User: The target is the head-to-tail stopper: MNAVVRKARKKPVDIEFMVWPGGAASATPVINWVLEMGGTARWREADATLPELITIDTLEGTMQASPGDVIIRGVEGEFYPCKPGIFRKTYDILEED

The starting binder is a nanobody: QVQLQESGGGLVQPGGSLRLSCAASGFTVSFALMGWFRQAPGKEREFVAASIEALGFTNYADSVKGRFTISTDNAKNTVYLQMNSLNSGDTAVYYCAAPPIVRSRSSSPERYDYWGQGTQVTVSS

Where do they meet?

Expert: Each chain is numbered sequentially, without antibody numbering. The binder's CDR1 lies against target Pro21 and Gly68, and CDR2 covers a hydrophobic patch of Val70, Pro84, Phe87 and Ile93. CDR3 reaches the target's Phe17 to Val19 strand, the helix bearing Ser26 and Pro29, and the acidic Glu95 and Glu96. All structures and binding outcomes here are computed, not measured.

User: If the binder carried Phe31Pro, would it bind more strongly?

Expert: No, it is predicted to weaken instead. In CDR1, Phe31 rests on target Pro21 and Gly68. Proline removes the aromatic ring and constrains the backbone, but the variant has no reliable modelled placement, so the cause is uncertain.

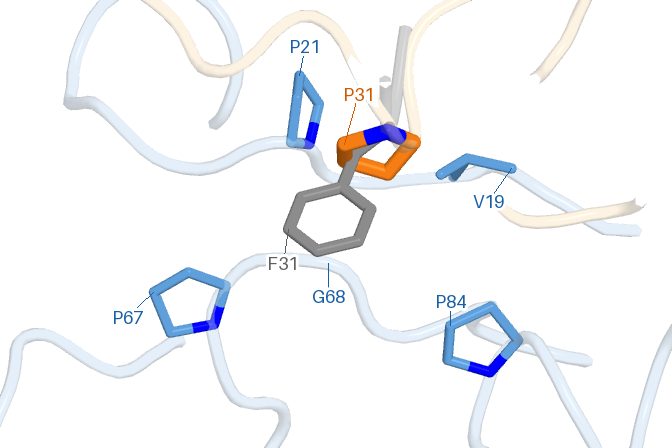
Phe31Pro near target Pro21, Pro67 and Gly68, with the old side chain gray, the new one orange and target residues blue. Dashes in these pictures mark polar contacts in a single prediction; the text goes by what most predictions agree on, which may be fewer bonds.

User: In which direction does Ile52Val/Arg103His push binding?

Expert: Downward, in the prediction. Ile52 in CDR2 grazes target Ile93, while Arg103 in CDR3 lies against target Trp33. Both replacements are shorter, but without a dependable structure neither can be singled out.

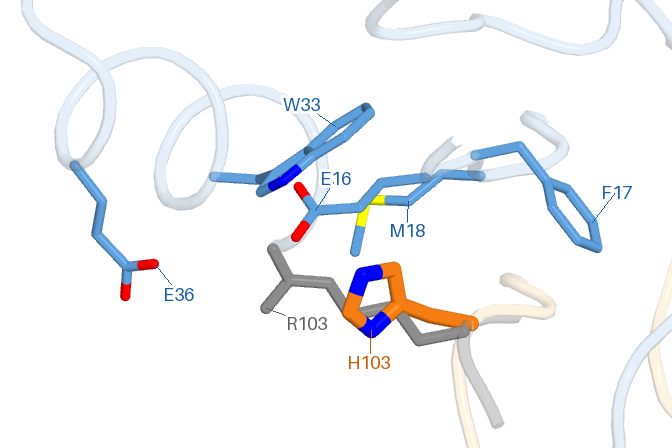
Arg103His near target Phe17, Met18 and Trp33.

User: Does Ala32Leu reduce affinity for the target?

Expert: Yes, predicted affinity decreases. Ala32 in CDR1 touches target Pro21, and there may be no room for leucine. That is only an inference, as this complex is not modelled with confidence.

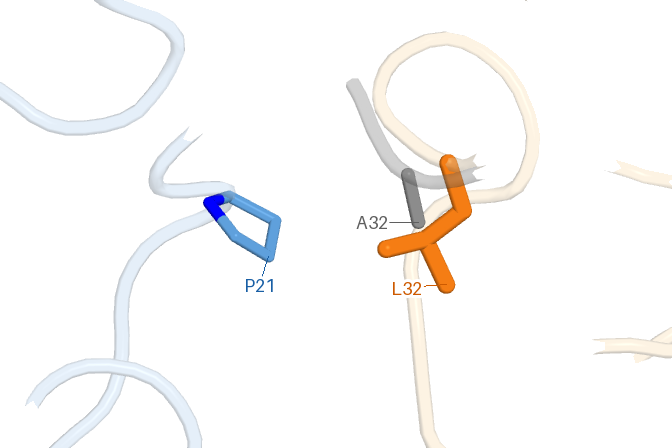
Ala32Leu beside target Pro21.

User: What's the verdict on Arg105Tyr?

Expert: Favourable: predicted binding improves greatly, making this the running best. In CDR3, Arg105 forms a salt bridge with target Glu96. Tyrosine instead lies against Glu95 and makes a backbone-to-backbone hydrogen bond with Glu96.

The binder also shifts. Its Val102 gains a backbone hydrogen bond with target Val19, while its Phe57 and Ser106 lose contacts with Glu95. The ring seems to favour a seating that is worth more than the charge pair.

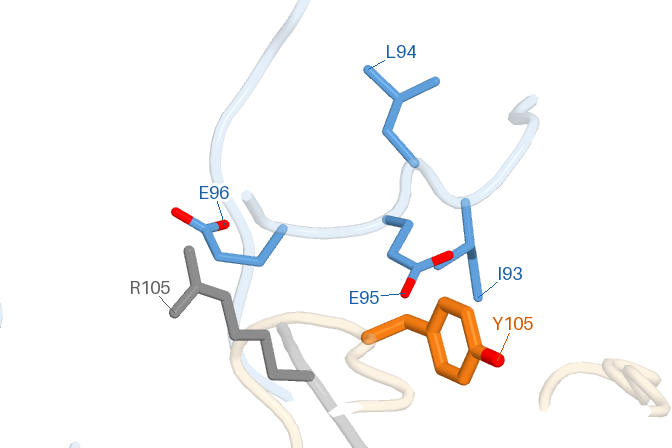
Arg105Tyr beside target Ile93, Glu95 and Glu96.

User: If the running best carried Ala54Val/Ser104Gly, would binding get stronger?

Expert: Yes, it is expected to, and both substitutions are carried forward. In CDR2, Ala54 hardly reaches target Pro84, whereas valine sits against it. In CDR3, Ser104 touches target Glu96, whereas glycine bonds backbone to backbone with target Phe17. Added hydrophobic contact and glycine's backbone freedom could each contribute.

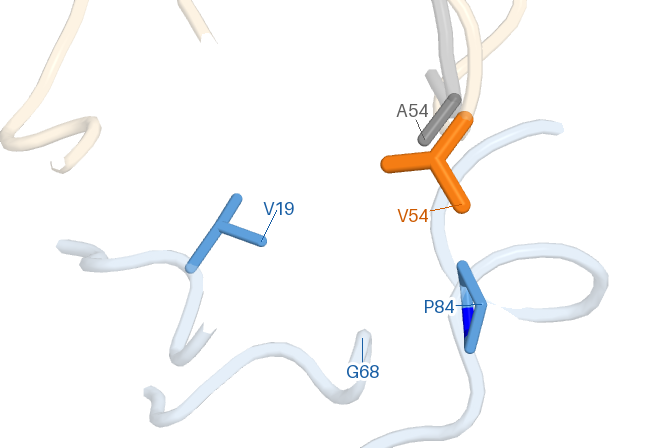
Ala54Val near target Val19, Gly68 and Pro84.

User: Which way does Ser108Arg push binding?

Expert: Nowhere; the prediction stays put, as does the running best. This CDR3 serine only brushes target Asp97. Arginine brushes Glu95 too, but forms no salt bridge with either.

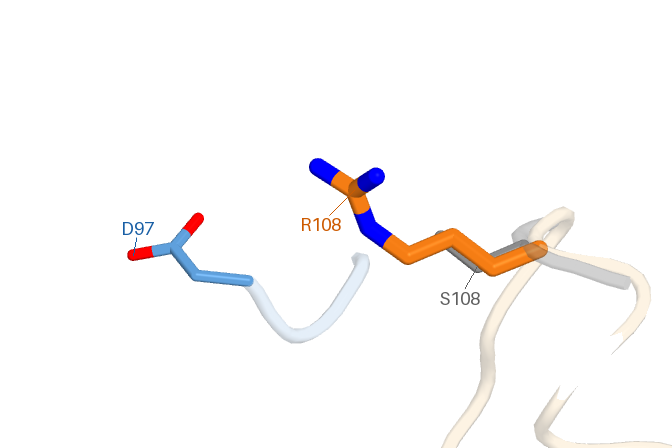
Ser108Arg near target Asp97.

User: Does Pro100Leu/Ile101Val/Ser108Arg reduce affinity?

Expert: No, computed affinity seems steady, and the variant is not kept. In CDR3, Pro100 skims target Pro21, while leucine reaches Ser26 and Pro29. Residue 101 moves from target Ser26 to Pro29. Arg108 hydrogen-bonds to the target's Asp97 backbone, but binder Arg111 loses its salt bridge with Glu96. Gains and losses may cancel.

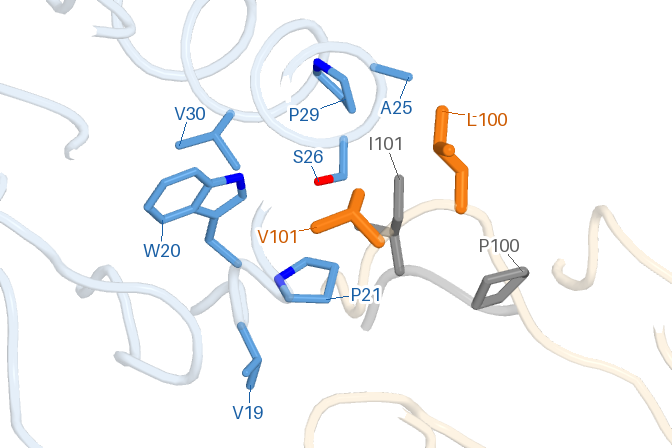
Pro100Leu and Ile101Val near target Pro21, Ser26 and Pro29.

User: What's the verdict on Phe31Asn?

Expert: Unfavourable, with weaker predicted binding. Asparagine keeps target Pro21 but loses Gly68, and binder Arg111 again loses its salt bridge. A small polar group probably covers this surface less well than a flat ring.

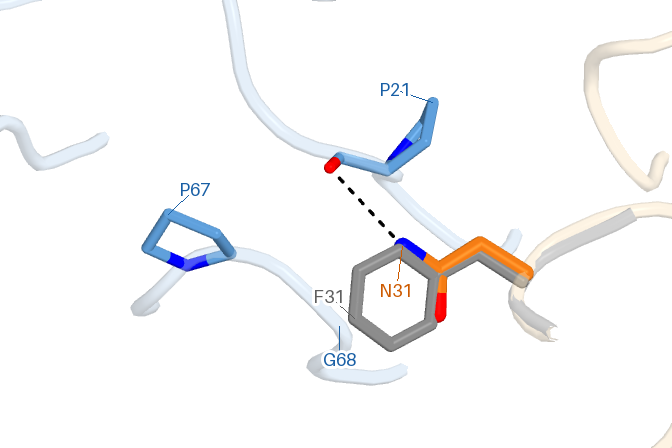
Phe31Asn near target Pro21, Pro67 and Gly68.

User: Would Ser107Thr make binding stronger?

Expert: No, modelled binding stays about the same, so serine remains. In CDR3, Ser107 hydrogen-bonds to target Glu95 through its backbone and side chain. Threonine preserves that arrangement and adds some packing, to no evident benefit.

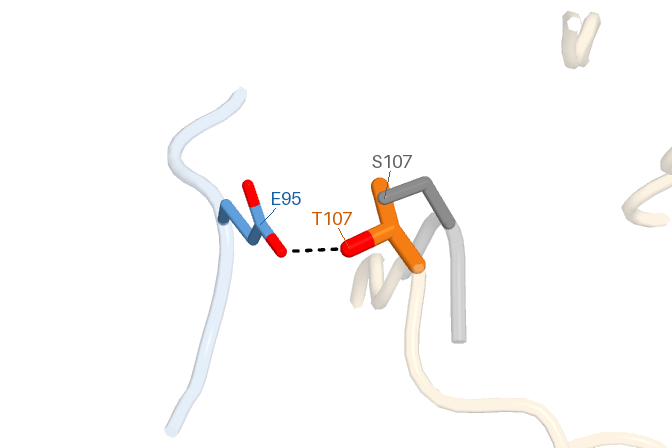
Ser107Thr beside target Glu95.

User: In which direction does Phe31Ile push binding?

Expert: Downward, by prediction. Like asparagine, isoleucine touches target Pro21 but misses Gly68. Hydrophobicity alone appears insufficient here; the ring's shape and reach seem to matter.

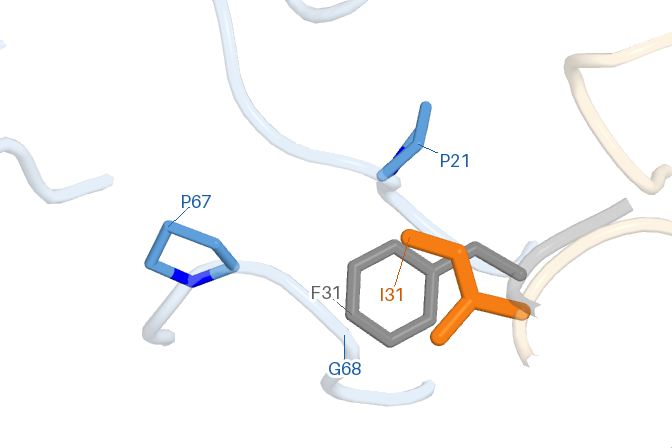
Phe31Ile near target Pro21, Pro67 and Gly68.

User: Does Val102Leu/Ser106Trp/Ser107His reduce affinity?

Expert: Yes, predicted affinity falls sharply. Leu102 still touches target Val19, but loses valine's backbone bond to it and the contact with Phe17. Trp106 spreads over target Ile93, Leu94 and Glu95, which serine at most grazes, and His107 loses the backbone bond to Glu95.

Binder Gly104 also lets go of Phe17, and Tyr105 leaves Ile93, which it touches in the running best. The combined bulk may pull CDR3 out of alignment.

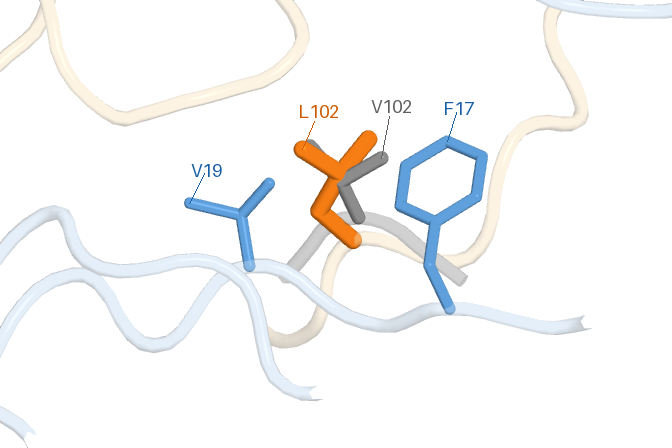
Val102Leu beside target Phe17 and Val19.

User: What's the verdict on Phe31Ala/Pro100Leu?

Expert: Unfavourable, with much weaker predicted binding. Ala31 keeps target Pro21 but loses Gly68, while Leu100 meets target Ala25 and Ser26. The binder's Gly104 loses Phe17 and its Tyr105 loses Ile93. Since Pro100Leu was tolerated in another combination, the missing ring is the likelier cause, though it is not isolated.

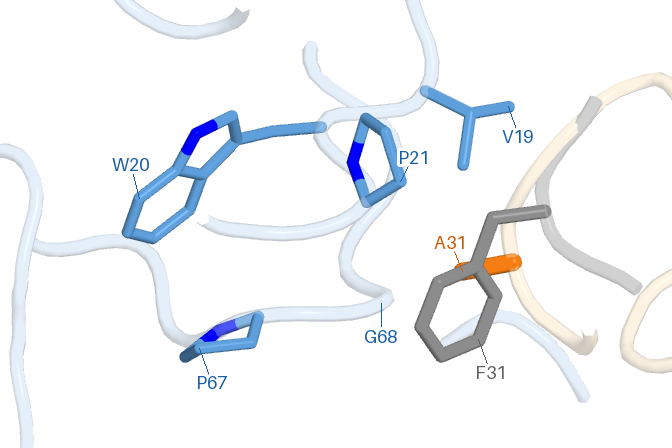
Phe31Ala near target Pro21, Pro67 and Gly68.

User: If the binder carried Phe31Tyr/Phe57Val/Tyr105Phe, would binding get stronger?

Expert: No, it is predicted to weaken greatly. Tyr31 keeps target Pro21 and Gly68 and adds Pro67. In CDR2, Val57 still touches target Ile93, though with a smaller side chain. Phe105 retains the Glu95 contact and Glu96 backbone bond but loses Ile93, and binder Gly104 loses its bond to Phe17. Thinner coverage of Ile93 is one possible explanation.

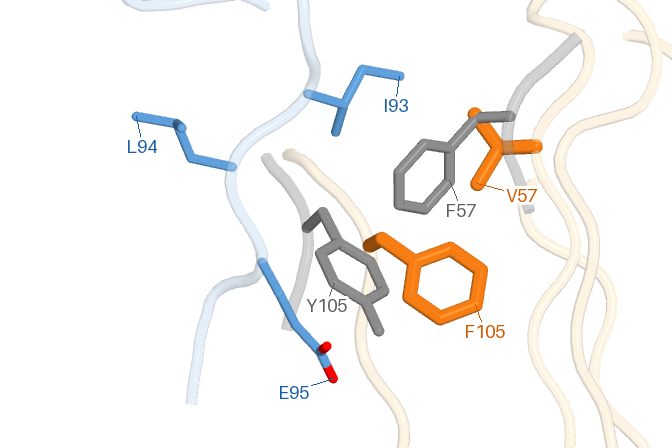
Tyr105Phe and Phe57Val near target Ile93, Leu94 and Glu95.

User: Which way does Phe31Pro/Val54Ala/Tyr105Arg push binding?

Expert: Steeply downward, in the prediction. It removes the side chains that meet target Pro21 and Gly68, Pro84, and Ile93 and Glu95. No trustworthy placement emerges, but the drop fits the earlier results for proline at 31 and arginine at 105.

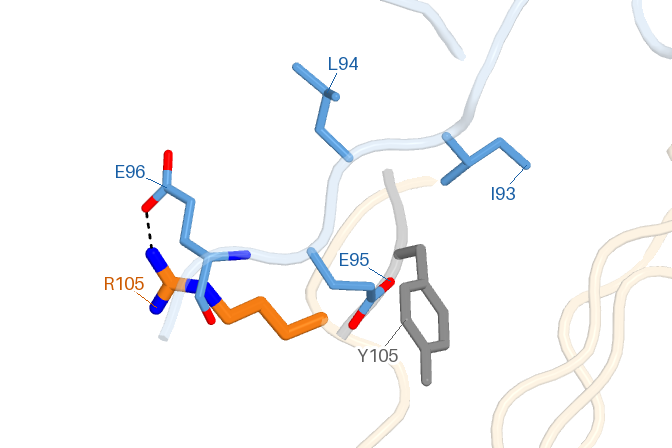
Tyr105Arg near target Ile93, Glu95 and Glu96.

User: Does Pro99Ala/Ile101Val/Ser108Arg reduce affinity?

Expert: No, predicted affinity increases, and this becomes the running best. Val101 keeps isoleucine's contact with target Ser26 and adds Pro21, while binder Phe31 gains Pro67. Neither proline nor alanine at 99 in CDR3 holds a lasting target contact. Arg108 holds none either, and binder Arg111 loses its salt bridge with Glu96.

Removing the proline might let the loop settle better. Ser108Arg alone was neutral, but no variant separates the other substitutions.

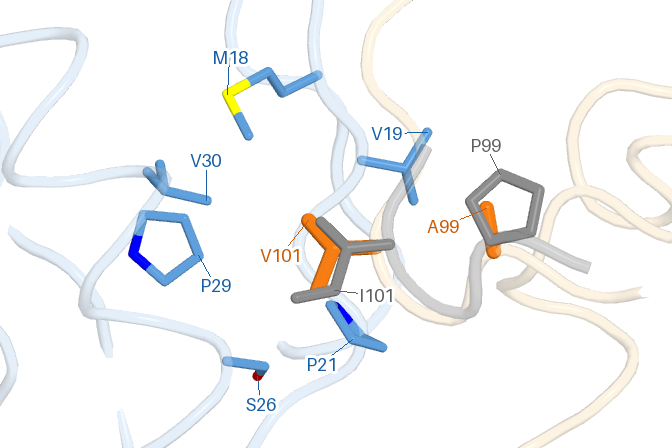
Ile101Val and Pro99Ala near target Pro21, Ser26 and Pro29.

User: What's the verdict on Phe57Asn/Ser106Val/Arg111His?

Expert: Unfavourable: computed binding is far weaker. Asn57 still meets target Ile93, but puts a polar group where a ring was. Val106, like serine, only skims the target, and His111 loses arginine's faint contact with Glu96.

Binder Arg108 gains a salt bridge with Glu96, yet Tyr105 loses Ile93 and its Glu96 backbone bond, and Gly104 loses Phe17. The charge pair apparently cannot compensate.

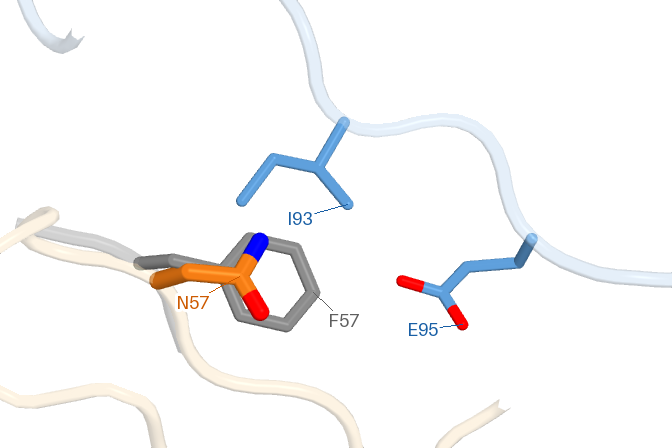
Phe57Asn near target Ile93 and Glu95.

User: Would Tyr105Asn make binding stronger?

Expert: No, it is expected to weaken considerably. Asparagine still touches target Glu95, but loses Ile93 and the backbone bond with Glu96. Binder Gly104 and Ser107 also lose their hydrogen bonds to Phe17 and Glu95, despite new packing elsewhere. This suggests that tyrosine helps position the surrounding loop.

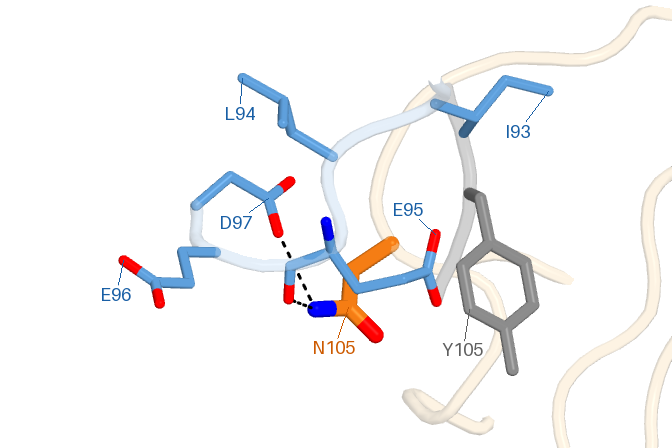
Tyr105Asn near target Ile93, Glu95 and Glu96.

User: In which direction does Phe31Tyr push binding?

Expert: Nowhere; predicted binding holds steady, and phenylalanine stays. Both rings cover target Pro21, Pro67 and Gly68, so the hydroxyl seems tolerated. That points to the changes at 57 or 105 as the trouble in the earlier variant containing Tyr31.

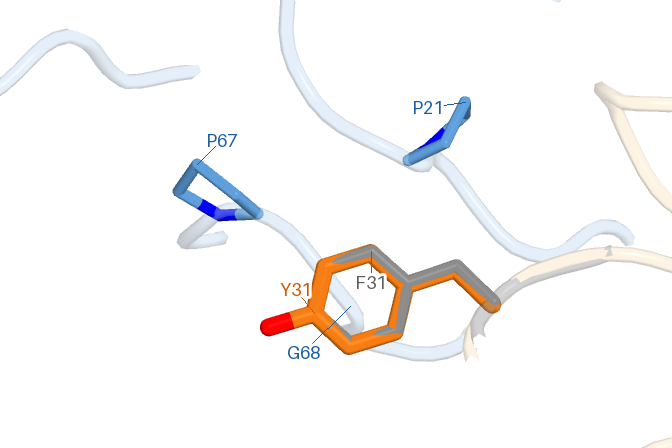
Phe31Tyr near target Pro21, Pro67 and Gly68.

User: Does Tyr105Lys reduce affinity?

Expert: Yes, predicted affinity drops steeply. Like the original arginine, lysine forms a salt bridge with target Glu96, giving up tyrosine's backbone bond there and its packing on Ile93 and Glu95. Binder Gly104 loses Phe17, and hydrogen bonding to Glu95 passes from binder Ser107 back to Ser106. The loop seems to slip toward its starting arrangement.

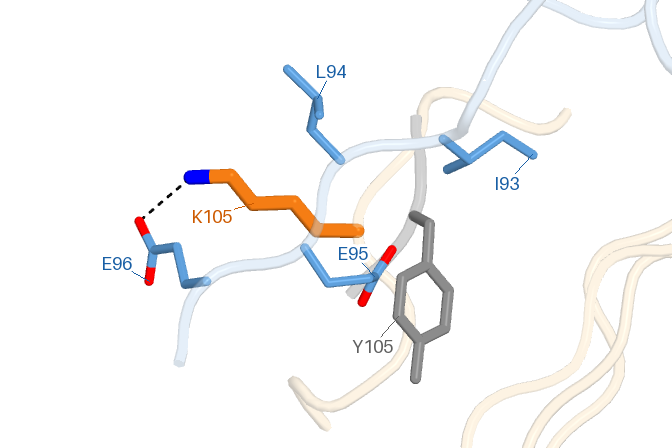
Tyr105Lys near target Ile93, Glu95 and Glu96.

User: Which design is best overall?

Expert: The one carrying Ala54Val/Pro99Ala/Ile101Val/Ser104Gly/Arg105Tyr/Ser108Arg. It has a confidently modelled interface and is predicted to bind far better than the start.

Its sequence is: QVQLQESGGGLVQPGGSLRLSCAASGFTVSFALMGWFRQAPGKEREFVAASIEVLGFTNYADSVKGRFTISTDNAKNTVYLQMNSLNSGDTAVYYCAAAPVVRGYSSRPERYDYWGQGTQVTVSS

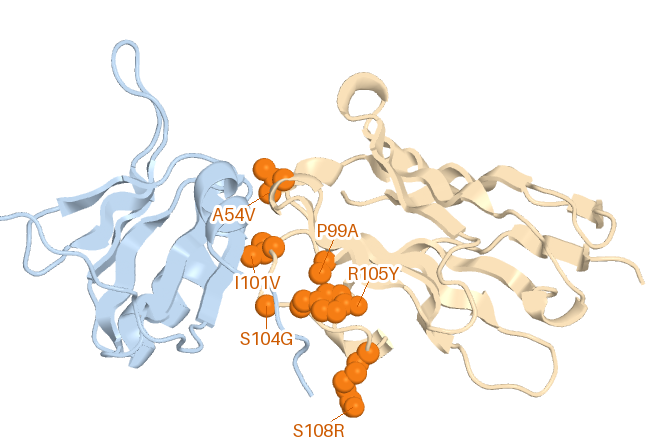
The whole final complex, with the target pale blue, the binder pale orange and side chains that differ from the start as orange spheres.

User: What does this target want from a binder?

Expert: The predictions favour tyrosine at binder position 105, against target Ile93 and Glu95, and an aromatic ring at 31, either phenylalanine or tyrosine, over target Pro21, Pro67 and Gly68. They also favour CDR3 backbone bonding, from Val102 to target Val19, Gly104 to Phe17 and Tyr105 to Glu96. Serine or threonine at 107 supplies hydrogen bonds to Glu95.

In CDR2, the best design keeps Val54, Leu55 and Phe57 on the hydrophobic patch around target Pro84, Phe87 and Ile93, and in CDR3 it fits Val101 against Pro21 and Ser26. These residues were never varied alone, so their individual importance is less certain.

The predictions argue against non-aromatic residues at 31, leucine at 32, asparagine at 105 and added bulk across 102, 106 and 107 together. Although the target offers acidic side chains, lysine or arginine at 105 is predicted to bind much worse than a tyrosine that packs closely and keeps the backbone bonds in place.